The target was a bacterial glutaredoxin family protein, and the binder was a nanobody (VHH). The site comprised a strand rich in basic residues, the loop following it and parts of the neighbouring helices.

Target sequence: MISEITLYTRLECCLCEEMKEVVRRVAGEFSLSVNETDVDTSDELRRLYGSEVPVLFINGRKAFKYRVTAADLKERLRREAHPIRKV

Starting nanobody: QVQLVESGGGLVQAGGSLRLSCAASGNFFDNDSVGWYRQTPGSQRELVATIHIVLGLGAGNTNYVDSVKGRFTISGDNAKNTVYLQMSSLKPEDTAVYYCNLDRFHRGSGRVDEYWGQGTQVTVSS

In silico complex, binder last:
Amino acid sequence: MISEITLYTRLECCLCEEMKEVVRRVAGEFSLSVNETDVDTSDELRRLYGSEVPVLFINGRKAFKYRVTAADLKERLRREAHPIRKV
Amino acid sequence: QVQLVESGGGLVQAGGSLRLSCAASGNFFDNDSVGWYRQTPGSQRELVATIHIVLGLGAGNTNYVDSVKGRFTISGDNAKNTVYLQMSSLKPEDTAVYYCNLDRFHRGSGRVDEYWGQGTQVTVSS
């Protein structure tokens, strides 16, 4: 079950704009909303993630950073929606 | 596959110190993140401290959640593939199971795969 998707970015960041485009398109296809957050709005976020933007979190866990293809993101979202049970 | 094994937990009086260790079965690579989370029963795991690896464990960027700043120190030893959490001035509120976490970065795809240890209990008595 996917309960949250968060994308951390900053302004004037080419990789961030590229990832936003992919994430917005794929999340729209899955009818999922994305919390897009500028790390520079918080000192804590800047310290935690400022050197890793763009970074995409799914269900509070880091899933991709710097780049992602639509195919890889779709595969990850399908896996999170239908998690394999561990014994 | 990376295995992570935590050690160093135990019972300690408030104000005391403990050093947690996390031994990895393989190397840490550039742009991996490694660190510590903690969890109490009935709550979600919360971040404690991380190293974002730039030039190896000793030169990585360290970050802490505000509640442990000045009391906890994360560090690492590349030769041993081991990360440490030095905990000082411990409070009863620090009582939790502490988990080692590795976010393995795959440069070509941008994918991050997560690995977790099984946890080590830290109990701080007043």

Numbering ran sequentially along each chain and followed no antibody scheme. In the starting model, the binder's CDR3 loop lay along target residues R61 to R67, flanked by contacts from CDR1, CDR2 and the framework. All structures and outcomes were computed, with no laboratory measurement. Each design was made from the best so far, termed the baseline, and its mutations were carried forward only if it improved on that baseline.

## Design 1

Versus the baseline, the design with F to M at position 105, V to F at position 112 and E to Y at position 114 was predicted to bind far worse. These CDR3 residues had respectively rested against target K65 and Y66, lain along target K62 to F64, and formed a salt bridge with target R61. No reliable complex emerged, and no single mutation could be blamed.

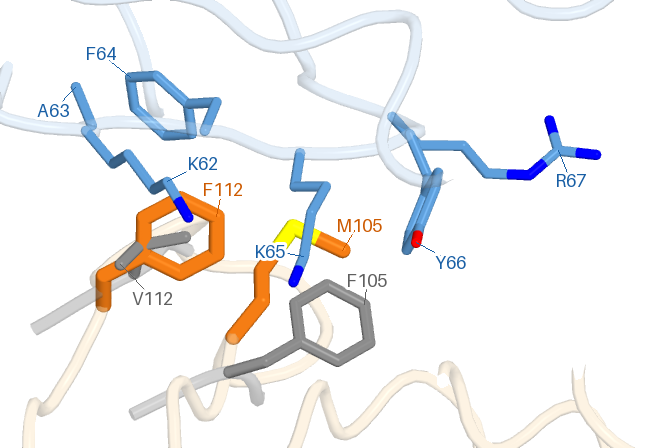
V to F at position 112 and F to M at position 105 near target K62 to R67, with old side chains in gray, new ones in orange and target residues in blue. Throughout, dashed lines are the polar contacts of just the one model drawn; only those that persist from model to model count as bonds in the text.

## Design 2

The expected effect on affinity of S to N at position 109 was negligible. Both polar side chains only grazed target F64, R67, V68 and D72, suggesting that this CDR3 position contributed little. Serine was retained.

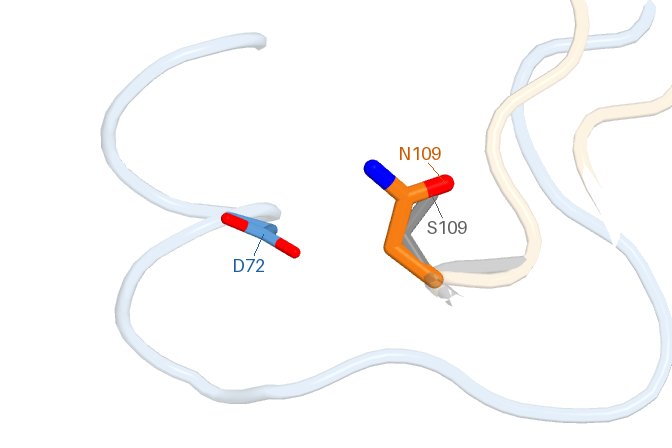
S to N at position 109 beside target D72.

## Design 3

Predicted affinity following F to Y at position 105, G to A at position 108 and V to E at position 112 turned out far lower. The binder could not be placed with confidence. G108 had scarcely met the target, so the polarity added at packing positions 105 and 112 was a plausible cause.

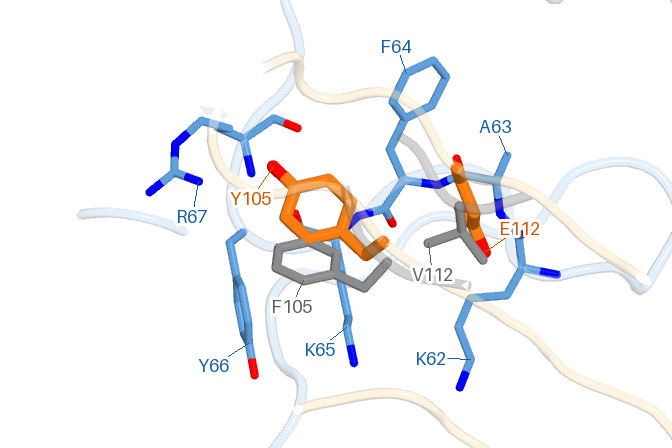
V to E at position 112 and F to Y at position 105, overlaid on the earlier pose, with target K62 to R67.

## Design 4

Introducing F to Y at position 105, R to W at position 107 and G to E at position 110 gave much looser predicted binding. The backbones of binder R107 and G110 had hydrogen-bonded to target R67 and K65, respectively. Glycine permits conformations that other residues resist, so its loss may have distorted the loop, but the model was too uncertain to tell.

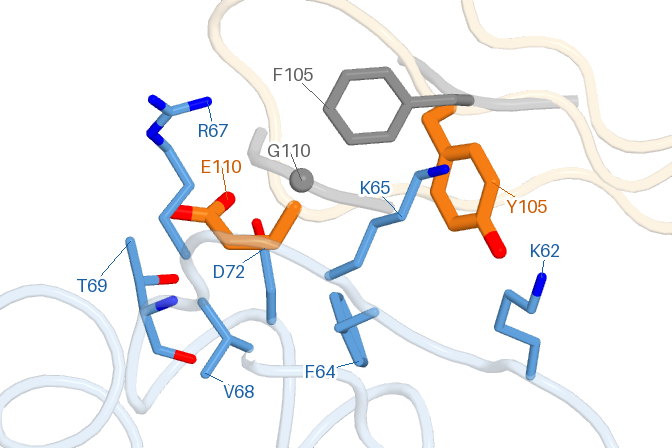
G to E at position 110 and F to Y at position 105, overlaid on the earlier pose, near target F64, K65 and R67.

## Design 5

With F to Y at position 105, G to D at position 110 and E to F at position 114, the nanobody was expected to bind far worse. Binder Y105 packed against target Y66 but no longer K65. D110 exchanged the backbone bond to target K65 for a salt bridge with R67, while F114 left target R61 to lie along K62 to K65. The new contacts apparently could not replace the original strand pairing and salt bridge.

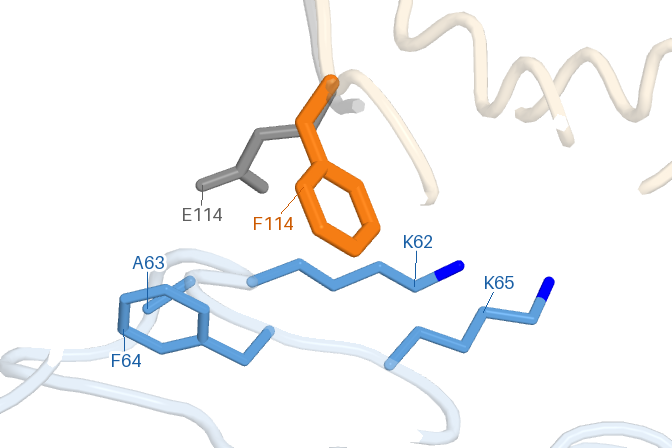
E to F at position 114 near target K62 to K65, with the old binder overlaid on the new pose.

## Design 6

Relative to the baseline, R to T at position 111 weakened predicted binding. The long CDR3 arginine had lain against target F64, whereas the short, branched threonine hardly reached it. Binder N63 also lost its packing against target L48. Reduced surface contact probably accounted for the decline.

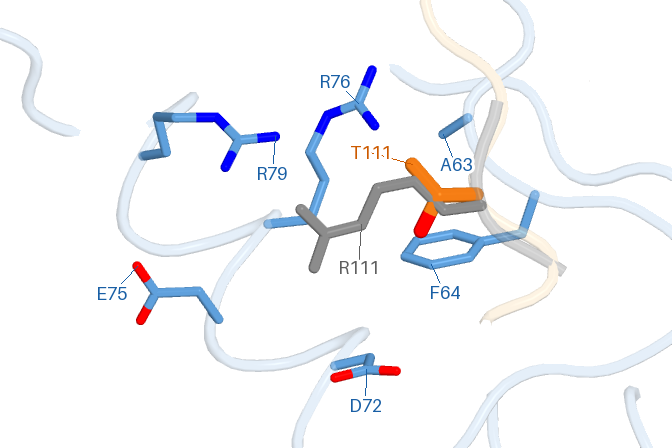
R to T at position 111 near target A63, F64 and R76.

## Design 7

The computed effect on affinity of R to H at position 111 was detrimental. Histidine packed against target F64 and D72, so lost packing could not explain the result. Arginine's combination of reach and positive charge may have better suited the nearby acidic target residues D72 and E75.

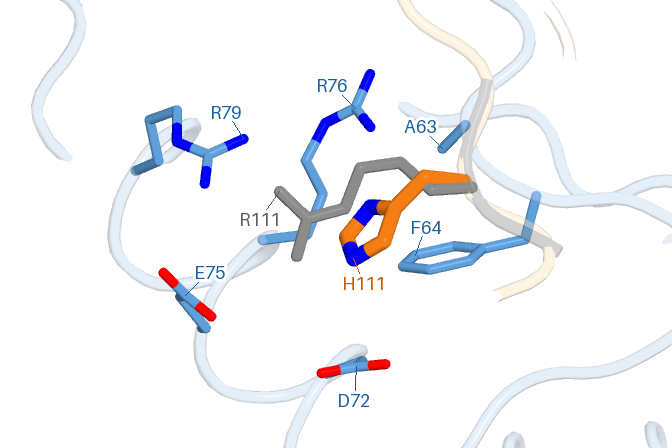
R to H at position 111 near target F64, D72 and E75.

## Design 8

Modelled affinity after G to D at position 108, S to F at position 109 and R to K at position 111 was far lower. Positions 108 and 109 remained peripheral, while K111 kept the packing against target F64 and formed a salt bridge with D72. These contacts did not explain the loss.

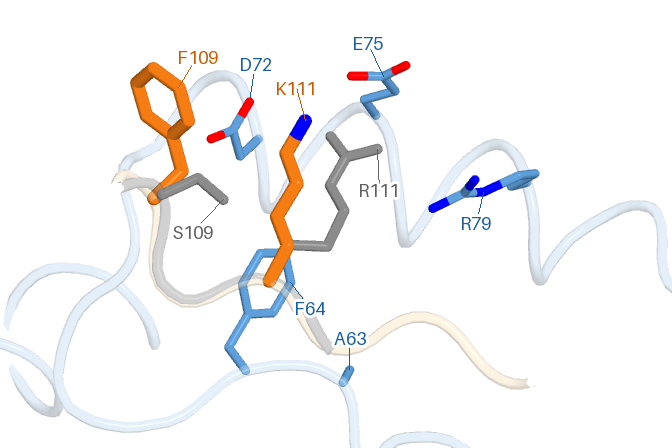
R to K at position 111 and S to F at position 109 near target F64, D72 and E75.

## Design 9

When N to T at position 31, G to L at position 108 and R to Y at position 111 were introduced, predicted binding loosened greatly. In CDR1, N31 had hydrogen-bonded to target K65 and Y66. No dependable pose showed what became of those bonds, although the result agreed with the earlier replacements of binder R111.

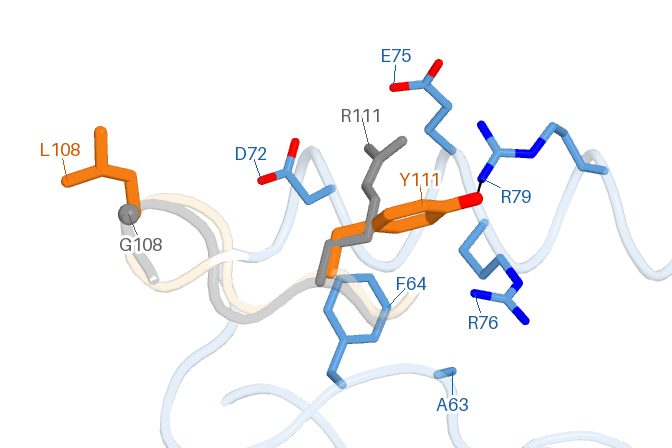
R to Y at position 111 and G to L at position 108 near target F64, D72 and R76.

## Design 10

Given H to V at position 52, R to W at position 107 and V to Y at position 112, the nanobody was predicted to bind far worse. Binder H52, in CDR2, had hydrogen-bonded to target E52, which a valine side chain cannot do. The complex was poorly defined, and that loss could not be separated from the added aromatic bulk in CDR3.

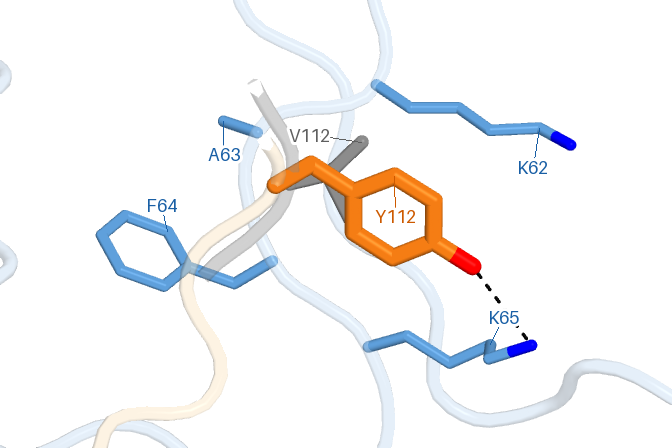
V to Y at position 112 beside target K62 to K65.

## Design 11

Versus the baseline, the design with N to E at position 31 was predicted to bind better. Glutamate preserved the hydrogen bonds to target K65 and Y66 and added a salt bridge with K65, while binder H52 gained hydrogen bonds to target S51 and K65. These gains apparently outweighed the like charge of nearby target E52. This design became the baseline.

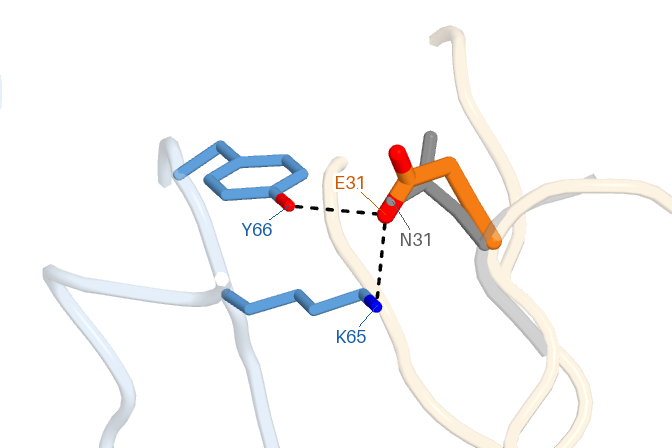
N to E at position 31 beside target K65 and Y66.

## Design 12

The predicted effect of S to F at position 33 was strongly detrimental to affinity. This small CDR1 residue had hydrogen-bonded to target E52 and K62. Phenylalanine removed the hydroxyl and probably crowded a charged patch, and no credible binding mode was found.

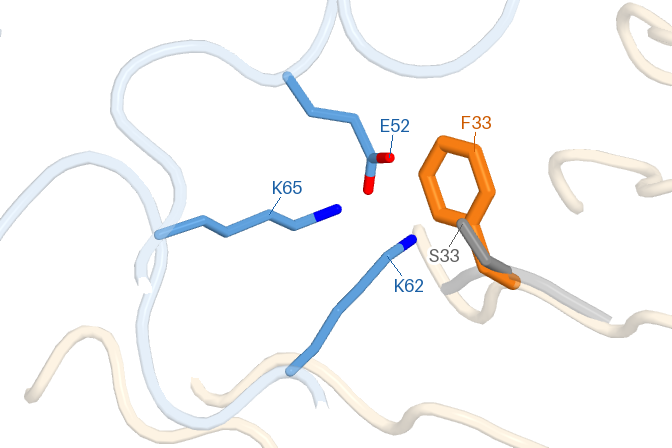
S to F at position 33 near target E52, K62 and K65.

## Design 13

Computed affinity following F to N at position 105, S to G at position 109 and V to I at position 112 turned out far lower. The pose was unresolved. Removing the ring that had covered target K65 and Y66 was chemically the most drastic mutation, though this design did not isolate it.

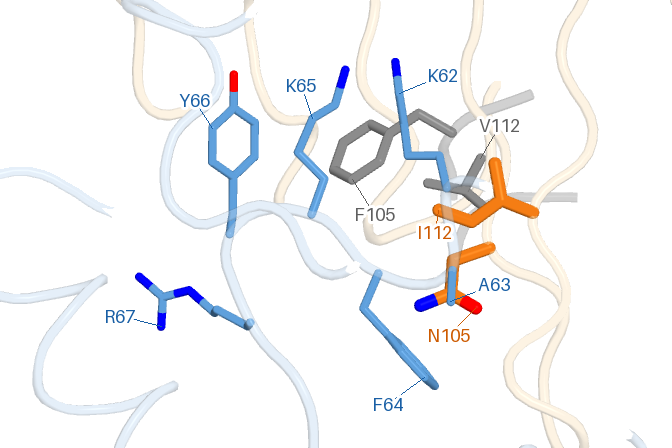
V to I at position 112 and F to N at position 105 near target K62 to R67.

## Design 14

Introducing S to T at position 33, H to N at position 52 and V to Y at position 112 gave tighter predicted binding. Binder T33 and N52 both hydrogen-bonded to target K62, giving up their predecessors' contacts with S51, E52 and K65. Y112 kept valine's packing and its backbone pairing with target A63, and added packing against K65 and hydrogen bonds to K65 and R76.

The pose shifted, bringing binder Y37 against target R61. Binder N61 and T62 replaced N63 and D66 as polar partners of target R47, and binder E31 lost its backbone bond to target K65. Because Y112 had also appeared in design 10, any benefit from it probably depended on the accompanying residues. All three mutations joined E31 in the new baseline.

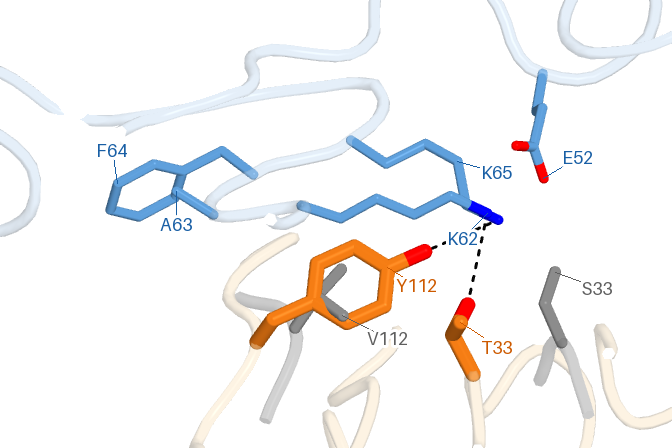
V to Y at position 112 and S to T at position 33 near target E52 and K62 to K65.

## Design 15

With R to S at position 107, G to W at position 110 and Y to W at position 112, the nanobody was expected to bind far worse. The original residues had made backbone hydrogen bonds to target R67, K65 and A63, respectively. Bulky tryptophans may have obstructed this close approach, but no trustworthy structure was obtained.

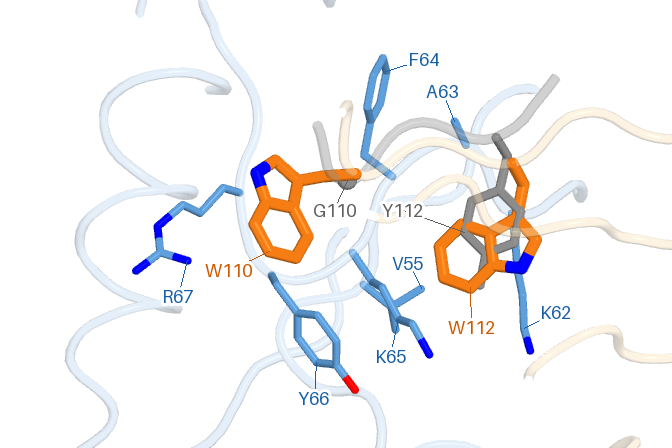
Y to W at position 112 and G to W at position 110 near target V55 and K62 to R67.

## Design 16

Against the baseline, F to L at position 105 greatly weakened predicted binding. The binder no longer adopted a well-defined pose. Since leucine is also hydrophobic, this single mutation suggested that packing against target K65 and Y66 depended on the size and flat shape of the phenyl ring.

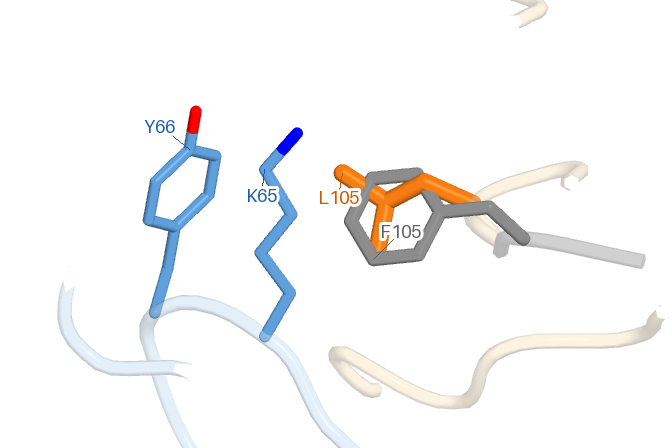
F to L at position 105 beside target K65 and Y66.

## Design 17

The modelled effect on affinity of R to K at position 107, G to R at position 110 and Y to A at position 112 was severely detrimental. Alanine could not reproduce tyrosine's coverage of target K62 to K65, and R110 added bulk and positive charge near a basic surface. Either could have contributed, as the binder's placement was uncertain.

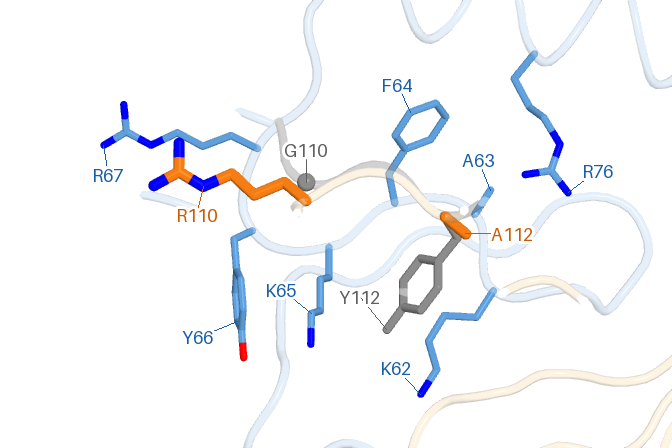
Y to A at position 112 and G to R at position 110 near target K62 to R67 and R76.

## Design 18

Predicted affinity following N to Q at position 101, D to W at position 103 and E to W at position 114 was far lower. Binder N101 had only brushed target R61, but D103 and E114 had formed salt bridges with it. Losing these acidic partners was a likely cause, although no convincing complex was available to inspect.

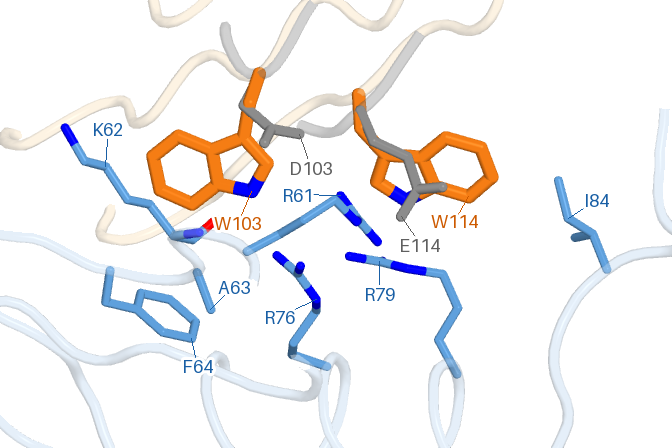
D to W at position 103 and E to W at position 114, overlaid on the earlier pose, near target R61, K62 and R79.

## Final design and interface preferences

Design 14 was the best overall, with a confidently modelled interface and far better predicted binding than the starting nanobody. It carried N to E at position 31, S to T at position 33, H to N at position 52 and V to Y at position 112.

Final nanobody: QVQLVESGGGLVQAGGSLRLSCAASGNFFDEDTVGWYRQTPGSQRELVATINIVLGLGAGNTNYVDSVKGRFTISGDNAKNTVYLQMSSLKPEDTAVYYCNLDRFHRGSGRYDEYWGQGTQVTVSS

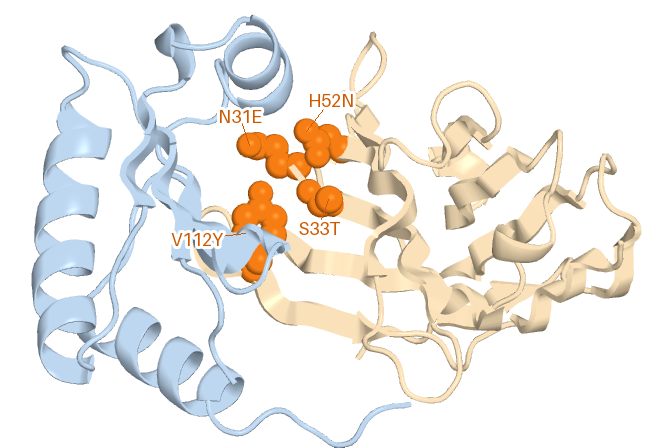
The whole final complex, with the target in pale blue, the binder in pale orange and side chains differing from the start as orange spheres.

The predictions favored a CDR3 whose backbone, at positions 107, 110 and 112, hydrogen-bonded along the target's strand and adjoining loop. They favored glycine at 110, phenylalanine at 105 against target K65 and Y66, and arginine at 111, which in the final model lay against target F64 and formed salt bridges with D72 and E75. Tyrosine at 112 was favored in combination with the small polar residues T33 and N52 facing target K62. Acidic side chains suited specific basic partners, with binder E31 meeting target K65, and binder D103 and E114 meeting target R61.

The predictions disfavored a bulky hydrophobic residue at binder position 33, leucine at 105 and shorter replacements for R111. Replacing G110 or the acidic residues at 103 and 114 also accompanied large predicted losses, though only in combination with other mutations. Negative charge appeared to need precise placement, since designs carrying it at 108, 110 or 112 were all predicted to bind far worse.